Substitutions in a minibinder against Pseudomonas ThrH

The target was the bifunctional phosphoserine phosphatase/homoserine phosphotransferase ThrH from Pseudomonas.

Target sequence: MPNSKKLACIDLEGVLIPELWPKIAALTGIRALATTTREVSDYDALMCQRIALLREHGLTLSAVQHLVETVQPFPDSAAFLRTLAAKGYEVILISDCFRELAAPMLRSLGSPAIACHRLLTDCEGFISGCDYFPRRGKEAHVEHALARGLHVVAVGDAFNDVAMLRQPRVLDQSIPGDIGSRAGYASSPKSWRDFERGDMSLGAVRHEVRRQARRLYQSSEPSH

Starting binder: MTDDDFRIRLERISDPDKGDRKFVKITDPDGNTIIVVAPADESVSDLLAFAAIFLLRHGDFRDE

A model of the two together, with the target as the first chain:
Amino acid sequence: MPNSKKLACIDLEGVLIPELWPKIAALTGIRALATTTREVSDYDALMCQRIALLREHGLTLSAVQHLVETVQPFPDSAAFLRTLAAKGYEVILISDCFRELAAPMLRSLGSPAIACHRLLTDCEGFISGCDYFPRRGKEAHVEHALARGLHVVAVGDAFNDVAMLRQPRVLDQSIPGDIGSRAGYASSPKSWRDFERGDMSLGAVRHEVRRQARRLYQSSEPSH
Amino acid sequence: MTDDDFRIRLERISDPDKGDRKFVKITDPDGNTIIVVAPADESVSDLLAFAAIFLLRHGDFRDE
Repeated sequence: MPNSKKLACIDLEGVLIPELWPKIAALTGIRALATTTREVSDYDALMCQRIALLREHGLTLSAVQHLVETVQPFPDSAAFLRTLAAKGYEVILISDCFRELAAPMLRSLGSPAIACHRLLTDCEGFISGCDYFPRRGKEAHVEHALARGLHVVAVGDAFNDVAMLRQPRVLDQSIPGDIGSRAGYASSPKSWRDFERGDMSLGAVRHEVRRQARRLYQSSEPSH
Repeated sequence: MTDDDFRIRLERISDPDKGDRKFVKITDPDGNTIIVVAPADESVSDLLAFAAIFLLRHGDFRDE
């Protein structure tokens, strides 16, 4: 457990790097590898399909790893992580990715701490199974930090899942007012208007986001 | 400033068990989203710094 008062829990795919399986599908030419949990909700069934496809095409884990070495993190992802550290945050990545596939990008990001899944291989080097990080383990990690009163900021789907598990499906709605009928939610602001009453207008929020992006970009331009 | 290229939502959420929180949701022009959640006492300026990586992918903010 880090001793930092501030913790940043950051999802990897879609935040710091592209989603890997669509990239693997493109790099291999095996279109079926691009199928996601939006289409197949049973993640283990989806992984079994991917493992079978890779084996049928003679692709070992090492071969797939060489292909994904061509995938780059989004621009400035490494500088973003360095900026968080400079602001006093301890960073942990929490992701449904597999460490063995994300490893090249994790190295280029400075090898941050990560909680994620592992792949198993057989003696011929083919992917043979998965060792999943327990779903409760990801959520419990964040919930434990919050319950201890740590200053936790979450970015991406991992913390969104925690928020959604503790909230009704209201976070999926485009109009927050629909949740105002619930007693727990009626006691606090849930809309842009309510939030702006005490803090910032929407225009000021957009201006501040642009200003912070410029600061991050300037700090991310290393000597080449 | 190209405000129409991004949609930004800020909300404050009360949770009787875990306390008050803020979050920001940013949707880029392609429909991709990022969500940042922080304690309610987090400054909006710092909250938005976490979301800024999303904007750096769209070079408009690099030219300033």

All structures, and all judgments of whether a substitution strengthened, weakened or maintained binding, were computed rather than measured.

1. The binder received phenylalanine in place of Leu10 and aspartate in place of Ala38. Leu10 had rested against target Trp192, Phe195 and Val205, while Ala38 had grazed target Val152 and Val153. The pair was predicted to be deleterious, and the starting design remained the parent. No reliable pose emerged, but a charge beside two valines may have been costly to bury.

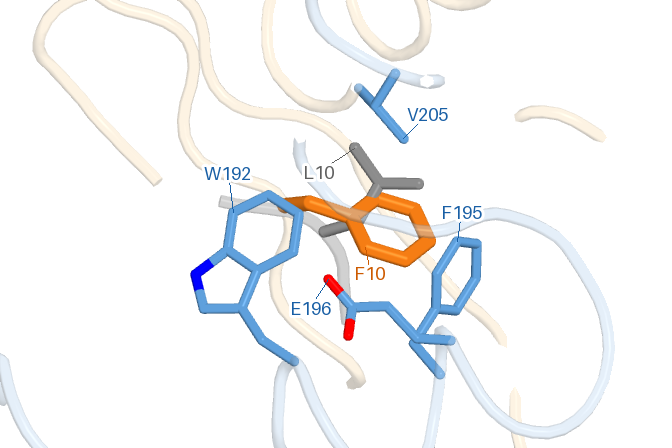
Phenylalanine in place of Leu10, overlaid on the parent's pose, with the old side chain gray, the new one orange and target residues, including Trp192, Phe195 and Val205, blue. Dashes in these pictures mark polar contacts in a single prediction; the text counts only contacts that most of the models share.

2. This round put asparagine in place of Arg12, which had brushed target Phe195, and valine in place of Lys22, which had no consistent contact. The change was predicted to be neutral and was not kept. In a shifted pose both new residues met target Trp192, apparently with no net benefit.

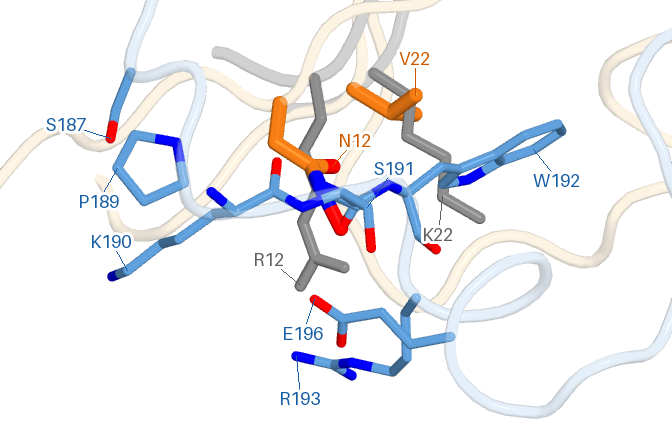
Asparagine in place of Arg12 and valine in place of Lys22, with target Ser191, Trp192 and Arg193.

3. Tyrosine went in place of Arg9 on the first strand, and serine in place of Ala52 on the helix. Arg9 had lightly touched target Ser174, and Ala52 had sat against target Gln212 and Ala213. The variant was predicted to bind far better and became the parent. Ser52 hydrogen-bonded to target Tyr217, whereas Tyr9 only skimmed target Asp172 and Gly184. As the pose shifted, binder Phe61 reached target Val209, and binder Asp46 lost its salt bridge to target Lys87. The hydrogen bond and reseating may explain the gain, though neither substitution was tested alone.

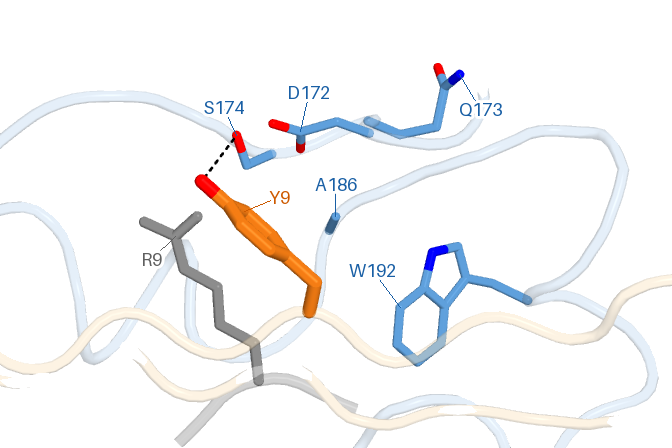
Tyrosine in place of Arg9, with target Asp172, Gln173 and Ser174.

4. The substitutions were leucine in place of Ile8, which had contacted target Leu202 and Val205, and arginine in place of Lys18, which had grazed target Leu146. By the model, binding became much less likely, and both were dropped. Leu8 met target Ile179, Phe195 and Val205, while Arg18 formed a salt bridge with target Glu143 and touched Leu146 and the Arg166 backbone. The binder moved, and its Ser45 stopped packing against target Glu208, so the new contacts may have come at the expense of overall fit.

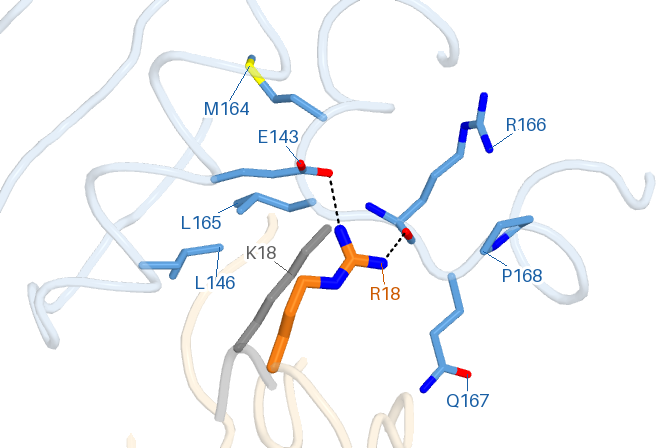
Arginine in place of Lys18, with target Glu143, Leu146 and Arg166.

5. Next came glutamate in place of Tyr9 and lysine in place of Arg62. Tyr9 had made only glancing contacts, and Arg62, in the binder's tail, had formed a salt bridge with target Asp76. The pair was predicted to be strongly deleterious, so the parent stood. The variant could not be placed confidently. Lysine may have failed to match arginine's reach and hydrogen bonding, or target Asp172 may have repelled the glutamate.

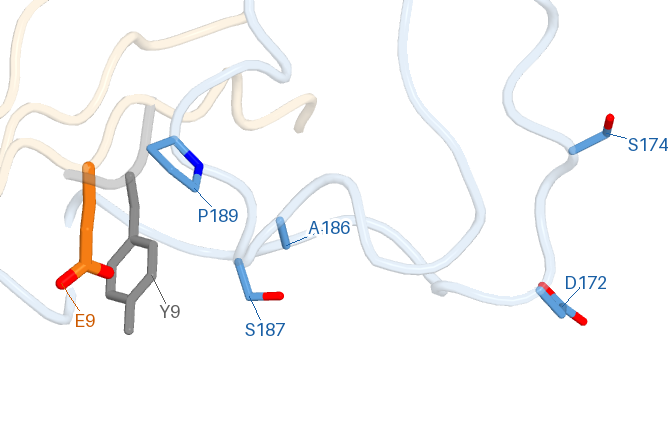
Glutamate in place of Tyr9, with target Asp172, Ser174 and Ala186.

6. The binder took leucine in place of Val37 and arginine in place of Leu56. Val37, on the third strand, had paired with the backbone of target Ala154 and touched Leu165; Leu56, on the helix, had lain against target Ala213 and Tyr217. This variant was predicted to bind worse and was set aside. Leu37 kept the backbone bond but lost target Leu165, and Arg56 kept its neighbors while adding a salt bridge to target Asp76. That bridge apparently did not offset altered packing in the shifted pose.

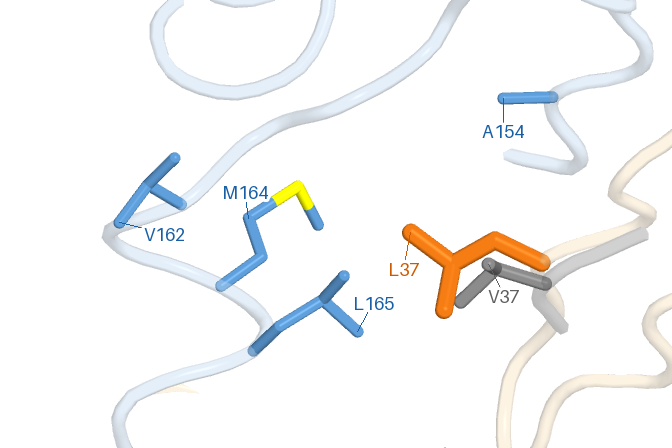
Leucine in place of Val37, with target Ala154, Val162 and Leu165.

7. Leucine was tried in place of Ile13, which had no lasting contact, with glutamate in place of Leu56, the neighbor of target Ala213 and Tyr217. Predicted binding was far worse, and the parent was retained. There was no dependable pose to inspect, but exchanging a hydrophobic side chain for an acid near target Asp76 was a plausible cause.

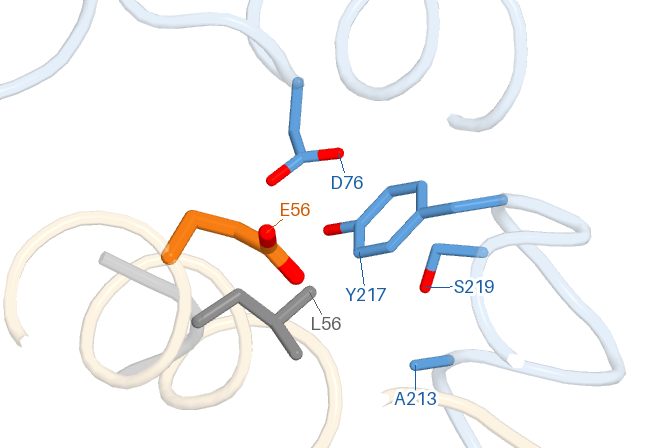
Glutamate in place of Leu56, overlaid on the parent's pose, with target Asp76, Ala213 and Tyr217.

8. This round put arginine in place of Glu11 and phenylalanine in place of Ala49. Glu11 had hydrogen-bonded to target Ser191, and Ala49, on the helix, had touched only target Gln212. The pair was predicted to be beneficial and was carried forward. Arg11 merely brushed target Tyr185, but Phe49 settled among target Phe80, Thr83, Leu84, Lys87, Gln212 and Leu216. In the adjusted pose, binder Phe50, Ile53 and Leu56 also gained packing. Filling a largely hydrophobic space between target helices probably drove the gain, although Phe49 was not tested separately.

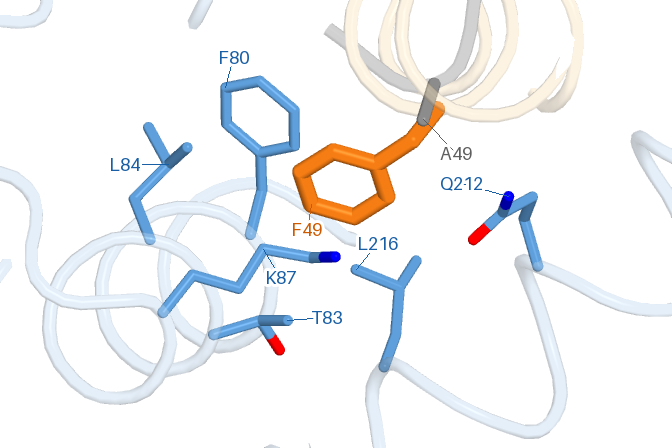
Phenylalanine in place of Ala49, with target Phe80, Leu84, Gln212 and Leu216.

9. Serine went in place of Ala38, which had rested on target Val153, and tyrosine in place of Phe49, which had occupied the space by target Phe80 and Leu216. The model made this variant far less likely to bind, and it was discarded. No trustworthy pose resulted. Each substitution added a hydroxyl to mostly nonpolar surroundings, where either might have lacked a hydrogen-bonding partner.

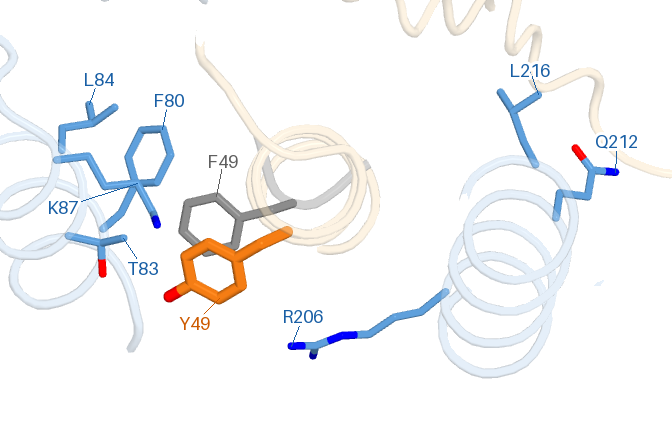
Tyrosine in place of Phe49, with target Phe80, Leu84 and Leu216.

10. The binder received aspartate in place of Ser43 and asparagine in place of Arg57, in the loops flanking its helix. Ser43 had no stable partner, while Arg57 had hydrogen-bonded to the backbone of target Gly14 and leaned on Phe74. The predicted effect was strongly deleterious, leaving the parent unchanged. The binder adopted a different pose, with Asp43 forming a salt bridge to target Arg193 and Asn57 touching target Tyr217. Asparagine was perhaps too short to preserve the original anchor.

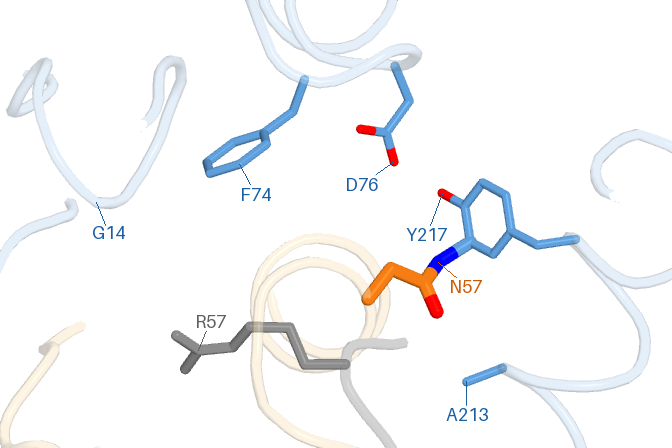
Asparagine in place of Arg57, with target Gly14, Phe74 and Tyr217.

11. The first strand took arginine in place of Leu10, which had contacted target Phe195, and aspartate in place of Arg11, which had grazed target Tyr185. Predicted binding was about the same, so the parent stayed. Arg10 still lay against target Phe195, and Asp11 scarcely reached target Trp192. Arginine's aliphatic stem may have stood in for leucine.

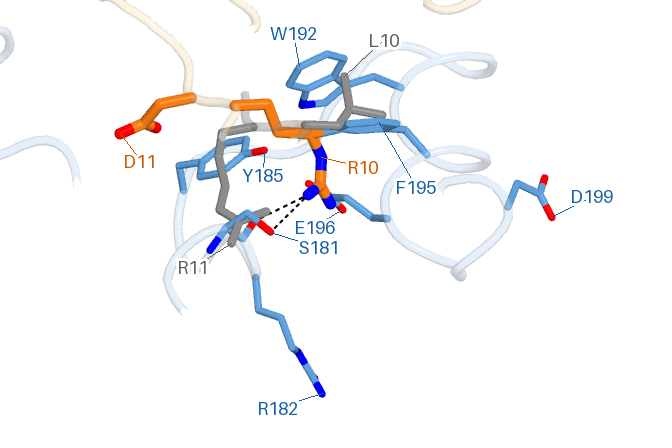
Arginine in place of Leu10 and aspartate in place of Arg11, with target Tyr185, Trp192 and Phe195.

12. Arginine in place of Leu10, beside target Phe195, was now paired with valine in place of Lys18, which had hydrogen-bonded to target Gln167. The combination was predicted to be neutral and was not adopted. Arg10 kept the contact with target Phe195, and Val18 met target Leu146. A small hydrophobic contact seemed a roughly even trade for the hydrogen bond.

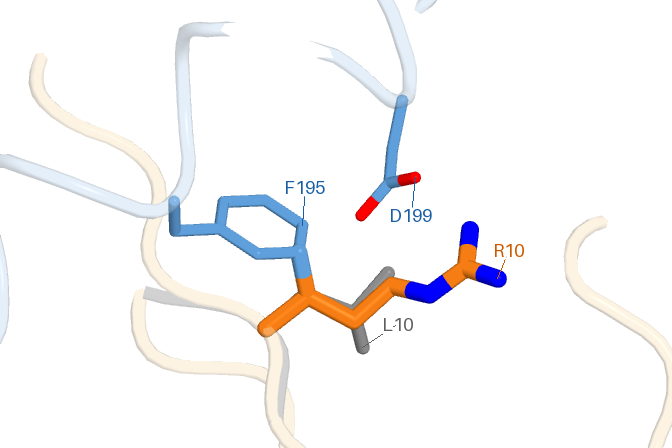
Arginine in place of Leu10, with target Phe195 and Asp199.

13. The substitutions were glutamate in place of Arg7, which had no regular contact, and valine in place of Ile35, whose backbone had paired with target Gly156. The variant was predicted to bind far worse and was dropped. Val35 kept that bond and touched target Phe159, while Glu7 skimmed target Gly177. The pose shifted, taking binder Ile53 off target Val15 and Ser77, and binder Leu56 off target Val209. Looser helix packing may account for the loss.

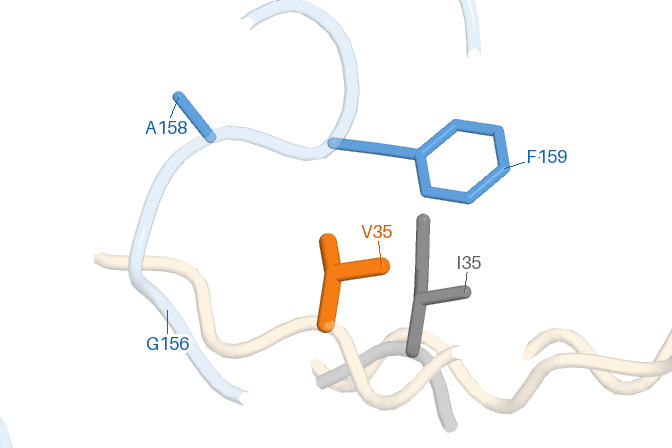
Valine in place of Ile35, with target Gly156, Ala158 and Phe159.

14. Glutamate in place of Arg7 and valine in place of Ile35 were joined by arginine in place of Asp17, a loop residue that had formed a salt bridge with target Arg169. The set was predicted to be strongly deleterious, and the parent stood. Arg17 found no steady partner, Glu7 grazed target Arg182, and Val35 held its backbone bond. The helix again lost contacts with target Ser77 and Val209, suggesting that one or both repeated substitutions were responsible.

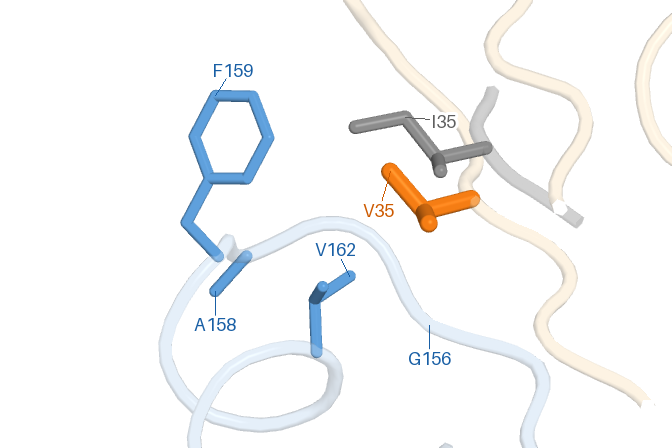
Valine in place of Ile35, with target Gly156, Phe159 and Val162.

15. This round combined arginine in place of Asp17, phenylalanine in place of Lys18 and leucine in place of Val24. Asp17 had paired with target Arg169, Lys18 had bonded to target Gln167, and Val24 had no consistent contact. By the model, the variant was more likely to bind, and it became the parent. In a shifted pose, Phe18 lay against target Leu146 and Met164, Arg17 just reached target Glu143, and Leu24 remained without a partner. The ring covering a hydrophobic patch was the likeliest explanation, though its effect was not isolated.

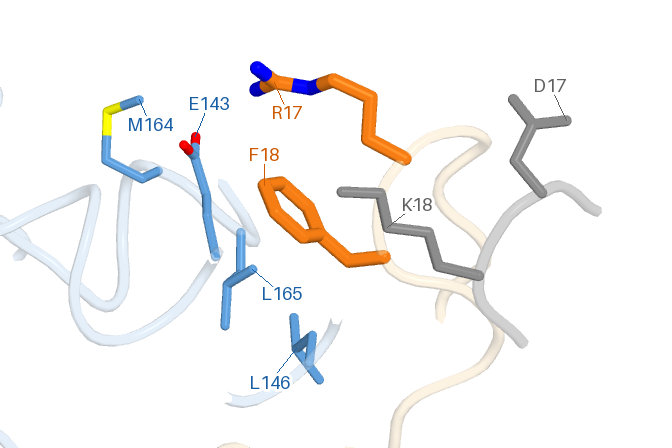
Phenylalanine in place of Lys18 and arginine in place of Asp17, with target Glu143, Leu146 and Met164 and the earlier binder overlaid on the variant's pose.

16. Leucine went in place of Ile53, which had contacted target Val15, Asp76 and Phe80, and serine in place of Arg62, the salt-bridge partner of target Asp76. Predicted binding fell sharply, and neither was kept. Leu53 retained only target Phe80, Ser62 had no lasting contact, and binder Ser45 lost its hydrogen bonds to target Glu208 and Gln212 as the pose moved. Both the altered branching and the missing charge could have contributed.

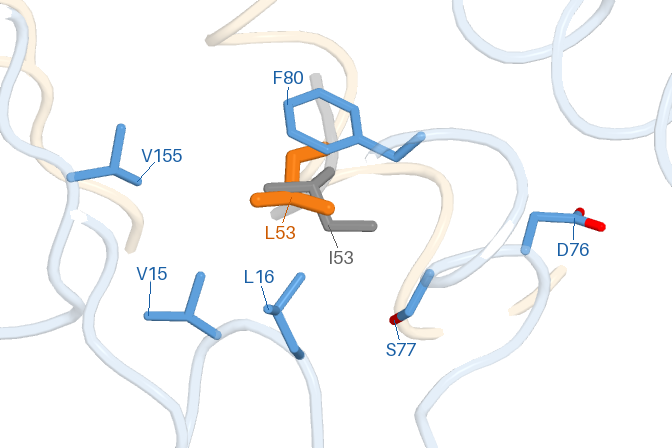
Leucine in place of Ile53, with target Val15, Asp76 and Phe80.

17. The binder took phenylalanine in place of Leu10, leucine in place of Ile34 and tyrosine in place of Phe61. On the target, the first had touched Phe195, the second Val15 and Val155, and the third Val209. The result was predicted to be neutral, and the parent was retained. Phe10 added target Trp192, Leu34 kept its partners, and Tyr61 made new contacts, including hydrogen bonds to target Asp76 and the Pro75 backbone. These gains may have been cancelled as binder Ser45 lost its hydrogen bonds and binder Phe49 left target Leu216. The tolerance of Phe10 here pointed to Asp38 as the likelier problem in round 1.

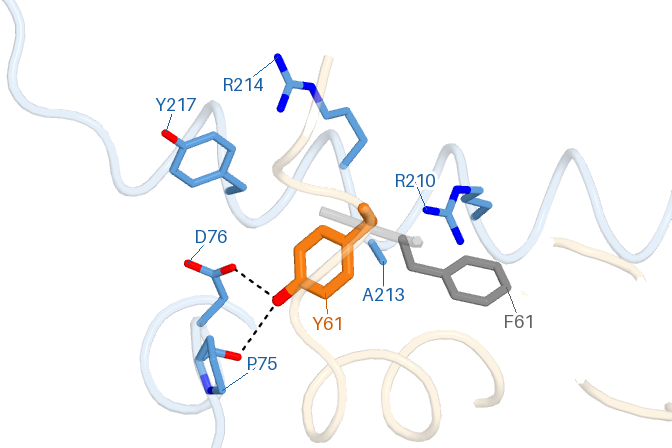
Tyrosine in place of Phe61, with target Pro75, Asp76 and Tyr217 and the earlier binder overlaid on the variant's pose.

18. The variant carried proline in place of Ile35, glutamate in place of Ser45 and tyrosine in place of Arg57. Ile35 had paired with target Gly156, Ser45 had bonded to target Glu208 and Gln212, and Arg57 had engaged target Gly14 and Phe74. It was predicted to bind far worse and was discarded. Pro35 kept a backbone bond, and Tyr57 contacted target Phe74, Pro75 and Asp76 but lost Gly14. Glu45 sat close to target Glu208. Repulsion between those acids was a likely contributor, possibly alongside strain from proline in a strand.

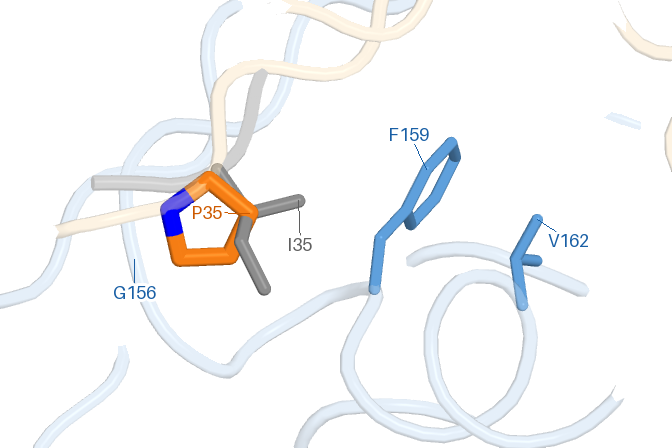
Proline in place of Ile35, with target Gly156, Phe159 and Val162.

The best design came from round 15. It carried Tyr9, Arg11, Arg17, Phe18, Leu24, Phe49 and Ser52, had a confidently modelled interface, and was predicted to bind far better than the start.

Final binder: MTDDDFRIYLRRISDPRFGDRKFLKITDPDGNTIIVVAPADESVSDLLFFASIFLLRHGDFRDE

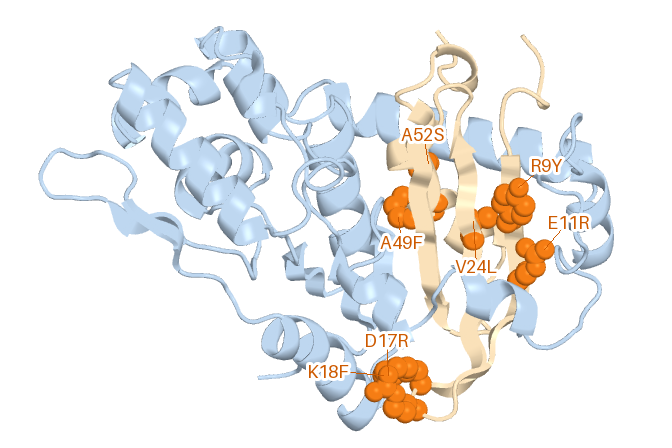
The whole final complex, with the target pale blue, the binder pale orange and side chains that differ from the start as orange spheres.

The predictions favored a binder that joined strand pairing to hydrophobic packing. Binder Ile35 and Val37 paired with the backbone of target Gly156 and Ala154, while binder Ile34, Val36 and Ala38 covered target Val15, Val155 and Val153. On the helix, the favored residues were phenylalanine at 49, between target Phe80, Leu84 and Leu216, and nonpolar side chains at 48, 50, 53, 55 and 56. Serine at 52 accompanied the largest gain, although its bond to target Tyr217 was not among the final contacts. Phenylalanine at 18 suited target Leu146 and Met164. Polar anchors surrounded this core: binder Ser45 to target Glu208, binder Arg57 to the backbone of target Gly14, and binder Arg62 to target Asp76.

Binder position 10 tolerated varied side chains that could lie against target Phe195. The predictions disfavored variants with polar residues at 38, tyrosine at 49, either charge at 56, an acid at 45, or replacements for Ile35, Ile53, Arg57 or Arg62, though each was tested alongside other substitutions. Added contacts, even salt bridges, often brought no predicted benefit when the helix lost its own.